# Reading the interface between a minibinder and a DUF427 protein

Target, a DUF427 domain-containing protein from Kordiimonadaceae: MTAKNSGPGYKDYPDHSVELIPLPGKVQVTALGKVIAVSSAALRVEESRYPPVIYVPRTDVDFKALVENDHSTYCPFKGEARYWNIRVGNDFLGSAVWGYDTPYDEVAALKDYVAFYADKVDEISVDGIAQ

Starting minibinder, 84 residues: MSEEEKYIKRILENPEEVAREVMEKNPEVYEKGEGEAKNVVVPGVLIYIRRKGENEFLVSFYAPLDDPFIYSKIKRIRYRRKKQ

The two are predicted to dock like this:
């Protein structure tokens, strides 16, 4: 079967790797003093040139604390990313969360996940150990 | 002003005109299914064309960041095909 939505970056960088690895343990994300995500089904995404990033199933995130914005980026291996702010009371963190609504086929599972900027949230922990 | 800067200025000031030119130069995008997309790389700008319907497309213009694989959106516009 021919992939219909393959990332075009692999043509120029065939050795580029994006691996979606199940992350054992309990992930917790705290932002603006509030626990906004808790999951035992997270992924550690290991990508060439980048540090590992923890992705959390969207179903395990408190989306009531997320506010859509108009920011968007593009990656030739993963696709278009869209962003959310985090808002708790009168405080907010701009573009602190991203996700891929229509990821390229090679990373299709990312559709169901989001990731957090570690330098914007209070803490991302795995089994209580800060990451 | 460089050619890339002039093109970005056109995108910001006349995005409908630029999108029309892009769609005229990339007719294969009409062979995509709904929800499918195509990227078009030109100097200084990555153009991402997503089909939303039979005659409706989202055309997004991305400029490079300091990272070699990440682009930031500078404009997005809805394009509807006009046949002559």
């Amino acid at each position: 079967m021919t992939a219909k939505n393959s990332g075009p970056g692999y043509k120029d960088y065939p050795d580029h790797s994006v691996e979606l690895i199940p992350l054992p343990g309990k992930v917790q994300v705290t932002a603006l003093g509030k626990v906004i995500a808790v999951s035992s089904a997270a992924l550690r995404v290991e990508e060439s040139r980048y540090p590992p990033v923890i992705y959390v199933p969207r179903t395990d995130v408190d989306f009531k604390a997320l506010v859509e914005n108009d920011h968007s980026t593009y990656c030739p291996f993963k696709g278009e990313a869209r962003y959310w702010n985090i808002r708790v009371g009168n405080d907010f963190l701009g573009s602190a969360v991203w996700g891929y609504d229509t990821p390229y086929d090679e990373v299709a599972a990312l559709k169901d996940y989001v990731a957090f900027y570690a330098d914007k949230v209070d803490e991302i922990s795995v089994d209580g150990i800060a990451q | 002003m460089s050619e890339e800067e002039k093109y970005i200025k056109r995108i910001l000031e006349n995005p409908e005109e630029v999108a029309r030119e892009v769609m005229e130069k990339n007719p294969e995008v009409y062979e995509k299914g709904e929800g499918e997309a195509k990227n078009v790389v030109v100097p200084g700008v990555l153009i991402y064309i997503r089909r939303k319907g039979e005659n409706e497309f989202l055309v997004s213009f991305y400029a490079p960041l300091d990272d070699p694989f990440i682009y930031s959106k500078i404009k997005r516009i809805r394009y509807r095909r006009k046949k002559q």

The site includes the target's strand residues Ser72 to Cys75 and Glu80, with Asp70 and His71 in an adjoining loop. Other loop residues, including Tyr13, His16, Arg49, Tyr50 and Phe77, lie alongside. The binder faces this surface with its strands and a loop. Every structure and binding outcome here comes from a prediction model, not from an experiment. Each round makes one or more swaps in the baseline, the best design so far.

## Glu80 and the strand edge

Round 1 pairs Y48R with R50Q on the binder's second strand, and predicted binding is weaker. Binder Tyr48 lies against the target's Tyr74 and Glu80, while binder Arg50 forms a salt bridge with Glu80 and a hydrogen bond to Thr102. The new Arg48 keeps Tyr74 and reaches Tyr104, but Gln50 makes no lasting contact. Binder Tyr62 also loosens its hold. Losing the charge pair may matter, though the swaps cannot be judged separately.

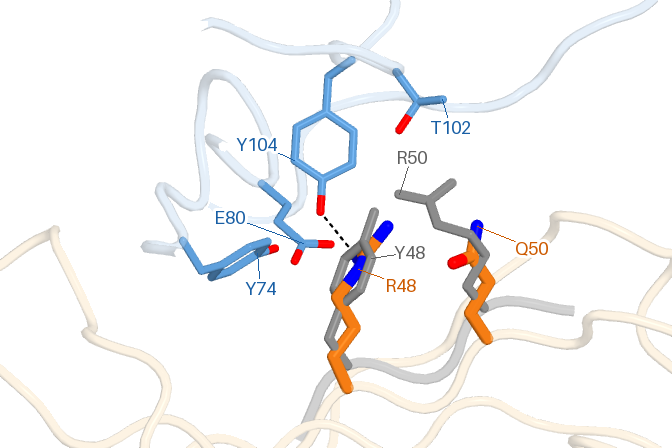
Y48R and R50Q near target Tyr74, Glu80, Thr102 and Tyr104, with old side chains in gray, new ones in orange and target residues in blue. The close-ups each come from a single predicted structure, whose polar contacts are dashed; the discussion ignores those that don't recur across predictions.

Round 2 tries K73R on the fourth strand, which scores below the baseline. Both side chains form a salt bridge with target Asp70. Lysine also has a backbone-to-backbone hydrogen bond with target Ser72, which arginine trades for a different hydrogen bond to that residue. The charge is conserved, so disturbed strand pairing is a plausible cause.

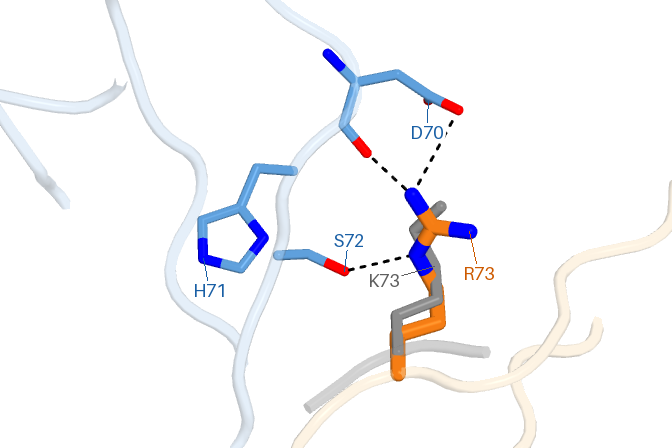
K73R beside target Asp70, His71 and Ser72.

Round 3 makes V41E on the first strand, and predicted binding is about the same. Neither valine nor glutamate steadily touches the target, so the added charge has no evident partner. The baseline keeps Val41.

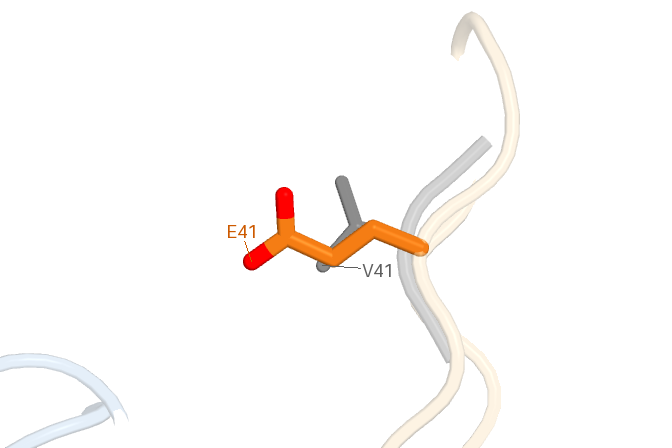
V41E, with no target residue near enough to be drawn.

Round 4 combines L58E and S72E, and the pair is predicted to improve binding. Binder Ser72, on the fourth strand, only grazes the target, whereas the longer Glu72 rests against target His71. On the third strand, Leu58 has no regular contact, and Glu58 brings a negative charge near target Glu80, which would ordinarily be unfavorable. The His71 contact may outweigh that, but neither swap is tested alone. Both enter the baseline.

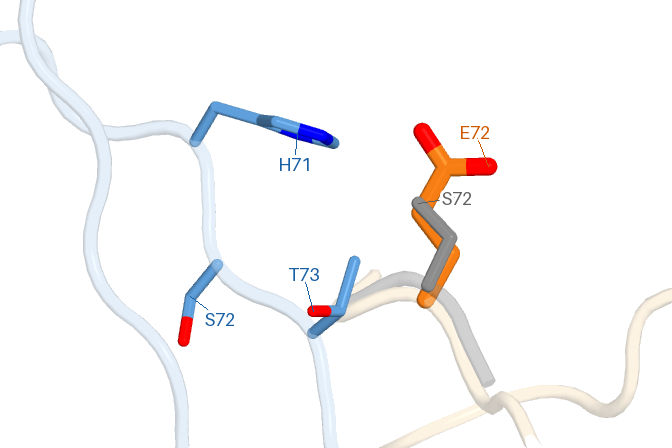
S72E beside target His71, Ser72 and Thr73.

## The binder's third strand

In round 5, Y62M is predicted to impair binding. Binder Tyr62 hydrogen-bonds to the target's Ser72 and Glu80 and sits against Thr73, Tyr74 and Glu80. Methionine still touches Tyr74 and Glu80 but loses Thr73 and the hydrogen bonds. A flexible, nonpolar chain seems a poor substitute for a ring with a hydroxyl at its tip.

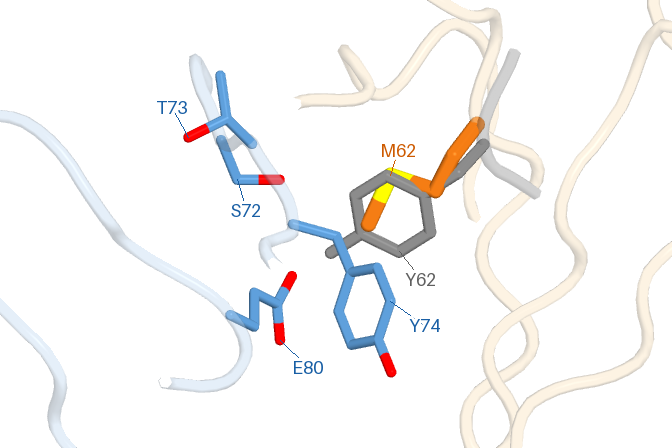
Y62M among target Ser72, Thr73, Tyr74 and Glu80.

Round 6 introduces S60R, which scores far below the baseline. Binder Ser60 only brushes target Glu80, so arginine might seem to offer a salt bridge. Instead, the model cannot place the binder with confidence. There may be too little room for a long side chain, although no reliable contacts are available to confirm this.

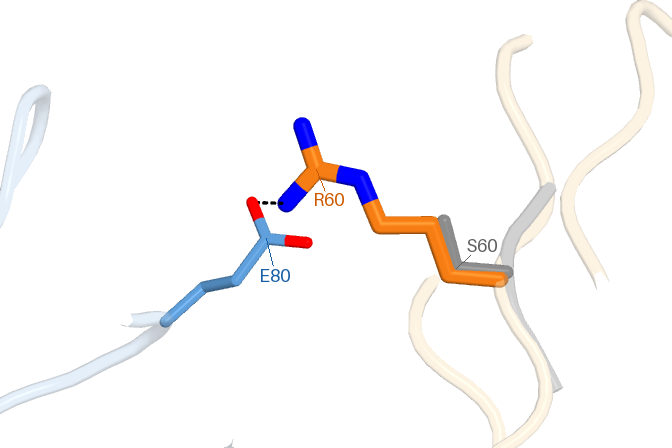
S60R near target Glu80.

Round 7 repeats S60R together with R76K, and predicted binding is again much weaker. In the baseline, binder Arg76 reaches from the fourth strand to form a salt bridge with target Glu80. This variant has no dependable bound arrangement. Since S60R does that by itself, we learn only that Lys76 does not rescue it.

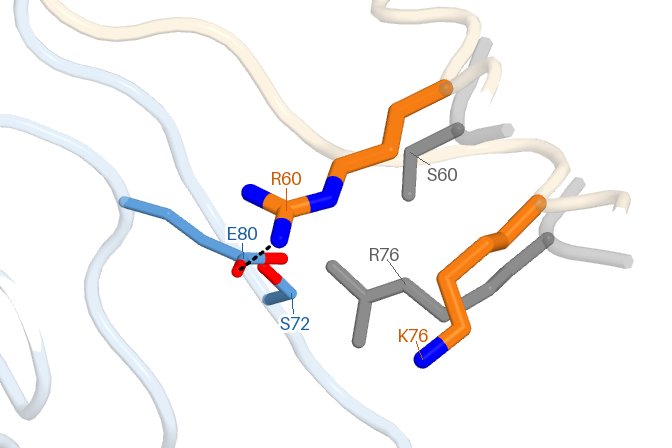
R76K and S60R near target Ser72 and Glu80.

## The binder's loop and neighboring aromatics

Round 8 makes D67E in the binder's loop and scores about level with the baseline. Asp67 touches and hydrogen-bonds to target Tyr50, while the longer glutamate hardly reaches it. The backbone of binder Pro68 gains a hydrogen bond to Tyr50, and binder Phe69 exchanges its Tyr50 contact for one with Pro76. These changes may offset each other. Asp67 stays.

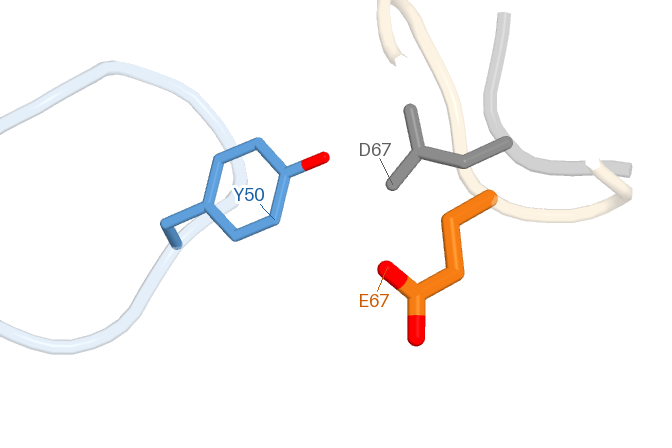
D67E beside target Tyr50.

Round 9 joins Y71I with K73R, and predicted binding is far weaker. Binder Ile71 preserves the backbone hydrogen bond to target Tyr74 but loses the tyrosine's packing against it. Arg73 again gives up backbone pairing with target Ser72. Elsewhere, binder Asp67 leaves Tyr50 and Glu72 leaves His71. The drop is larger than for K73R in round 2, suggesting an added cost from Ile71, though the baseline has since changed.

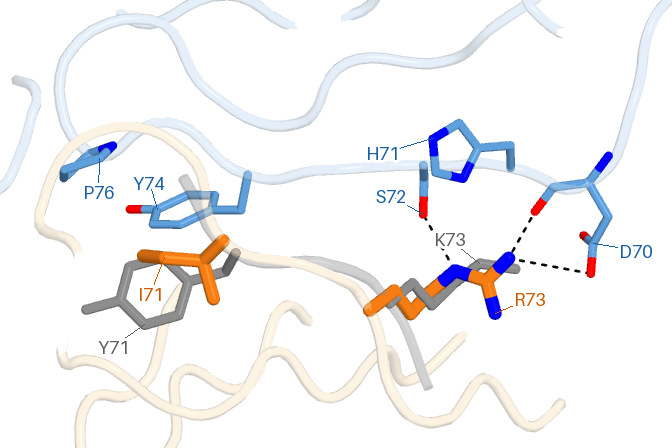
K73R and Y71I along target Asp70, His71, Ser72, Tyr74 and Pro76.

In round 10, S60Y with F69L is predicted to impair binding severely. Binder Phe69 normally nestles among the target's Tyr13, His16, Arg49, Tyr50 and Phe77. With these swaps, the model finds no convincing placement. Leucine could fill that largely aromatic pocket poorly, tyrosine could crowd position 60, or both.

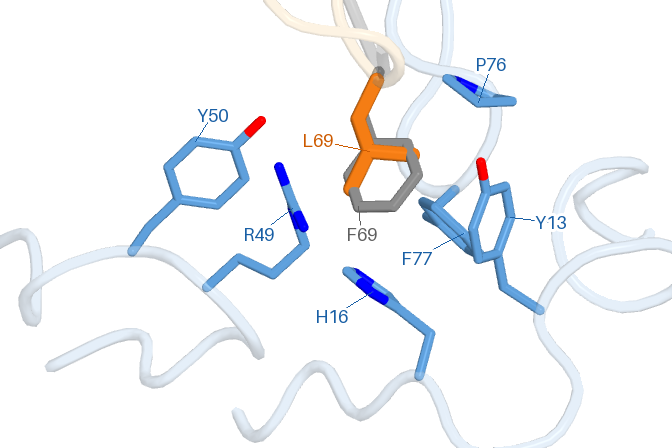
F69L among target Tyr13, His16, Arg49, Tyr50, Pro76 and Phe77.

Round 11 tests Y48W, which falls far below the baseline. Like tyrosine, binder Trp48 contacts target Tyr74 and Glu80, but the nearby binder Arg50 loses its salt bridge to Glu80. The larger ring may disturb that pairing. Rounds 1 and 11 both lose this bridge, a reminder to check a swap's neighbors.

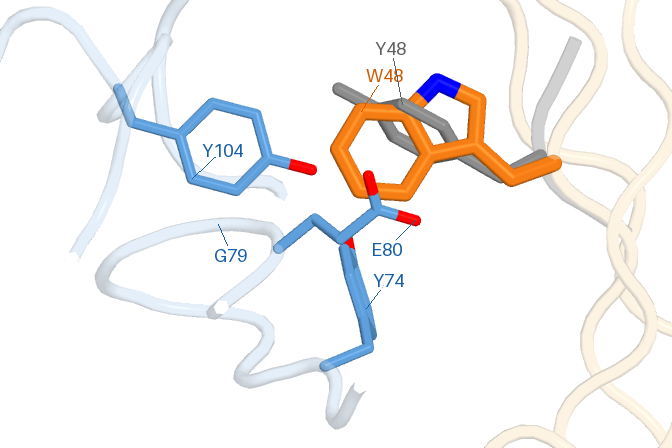
Y48W near target Tyr74, Gly79, Glu80 and Tyr104.

## Around Tyr74 and the edges of the site

With Y71N in round 12, predicted binding is weaker. Binder Asn71 retains the backbone pairing with target Tyr74 and adds a hydrogen bond to that residue's backbone, but no longer packs against it. Isoleucine loses the same contact in round 9, so the ring probably supplies something an extra hydrogen bond cannot replace.

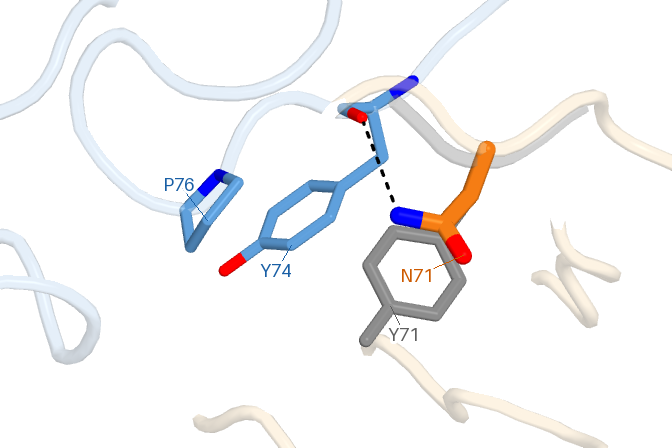
Y71N beside target Tyr74 and Pro76.

With N39V in round 13, predicted binding is stronger. On the binder's first strand, Asn39 touches target Pro8 and hydrogen-bonds to Tyr74. Valine gives up both interactions and packs against Tyr74 instead. A nonpolar contact may suit this spot better, and valine's branched side chain generally favors strands. Val39 joins the baseline.

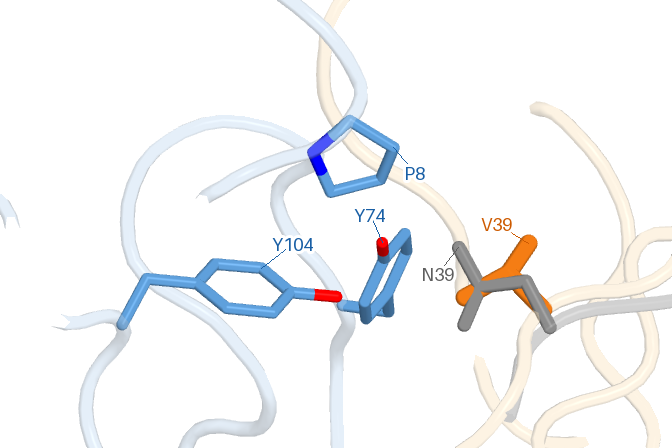
N39V near target Pro8, Tyr74 and Tyr104.

Round 14 makes F69S, which scores far below the baseline. Binder Ser69 hydrogen-bonds to target Tyr50 but loses all of the phenylalanine's packing in the pocket. Binder Val39 also loses touch with Tyr74. This swap isolates position 69, and it suggests that filling the pocket matters much more than adding a polar contact.

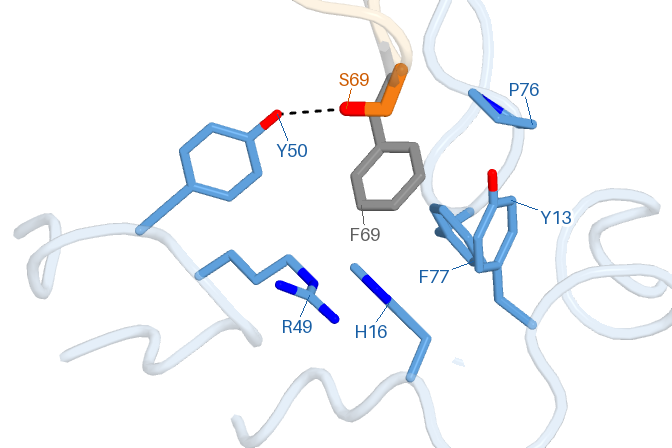
F69S among target Tyr13, His16, Arg49, Tyr50, Pro76 and Phe77.

Round 15 pairs A37S with E72K, leaving predicted binding essentially unchanged. On the first strand, binder Ser37 turns alanine's marginal contact with target Asn5 into a hydrogen bond. Binder Lys72 rests on His71 as glutamate does, while Tyr62 loses its packing against target Ser72. The tolerated charge reversal hints that reach matters more than charge at position 72, although the swaps could mask each other. Neither is kept.

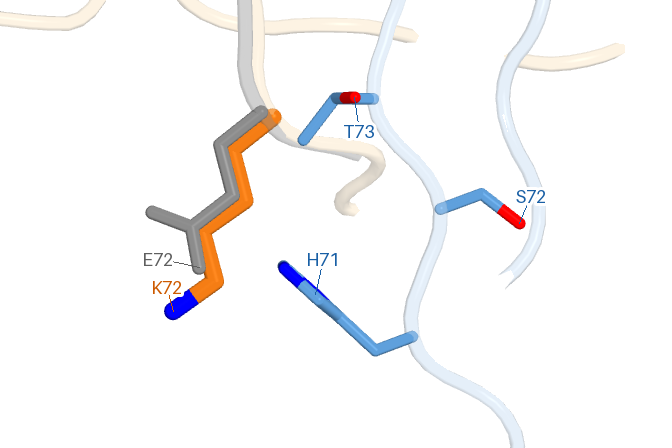
E72K beside target His71, Ser72 and Thr73.

Round 16 combines Y62F and I70V, and the pair is predicted to impair binding. Binder Val70 touches target Thr73 just as isoleucine does. Binder Phe62 keeps Thr73, Tyr74 and Glu80, but loses the Ser72 contact and the hydrogen bond to Glu80. The missing hydroxyl is a likely cause, consistent with round 5, though the smaller valine may contribute.

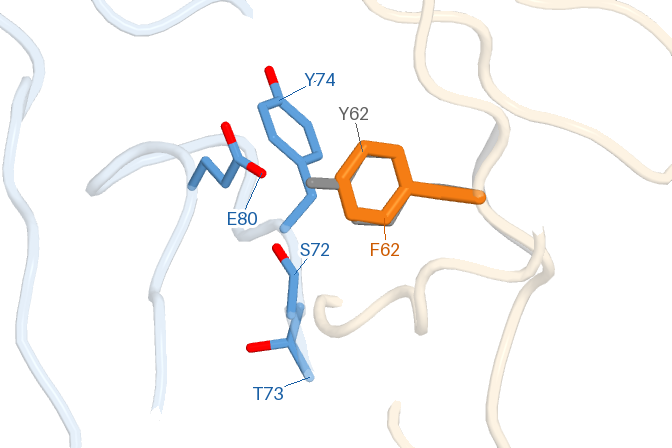
Y62F among target Ser72, Thr73, Tyr74 and Glu80.

## What this target wants

The best design overall is the baseline from round 13, carrying N39V, L58E and S72E. It scores above the starting binder, and its interface is modelled with confidence.

Its sequence: MSEEEKYIKRILENPEEVAREVMEKNPEVYEKGEGEAKVVVVPGVLIYIRRKGENEFEVSFYAPLDDPFIYEKIKRIRYRRKKQ

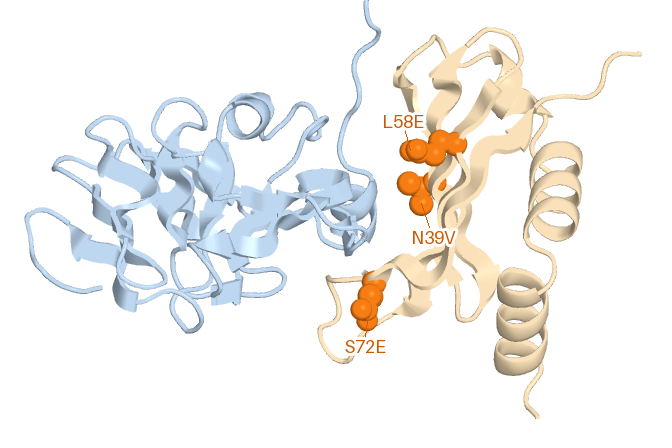
The whole final complex, with the target in pale blue, the binder in pale orange and side chains that differ from the start as orange spheres.

The predictions favor surrounding target Tyr74 with nonpolar and aromatic surface, supplied by binder Val39, Leu46, Tyr48, Tyr62 and Tyr71. At target Glu80, they favor keeping the salt bridges from binder Arg50 and Arg76 and the hydrogen bond from Tyr62. Binder Phe69 fills the aromatic pocket, while Tyr71 and Lys73 pair their backbones with the target's strand. A long side chain at binder position 72 reaches His71, apparently with either charge, and positions 41 and 67 tolerate glutamate.

The predictions disfavor bulk at binder position 60, tryptophan at 48, arginine at 73 and loss of the hydroxyl-bearing ring at 62. They also argue against trading the rings at 69 or 71 for small polar side chains, even when doing so adds a hydrogen bond.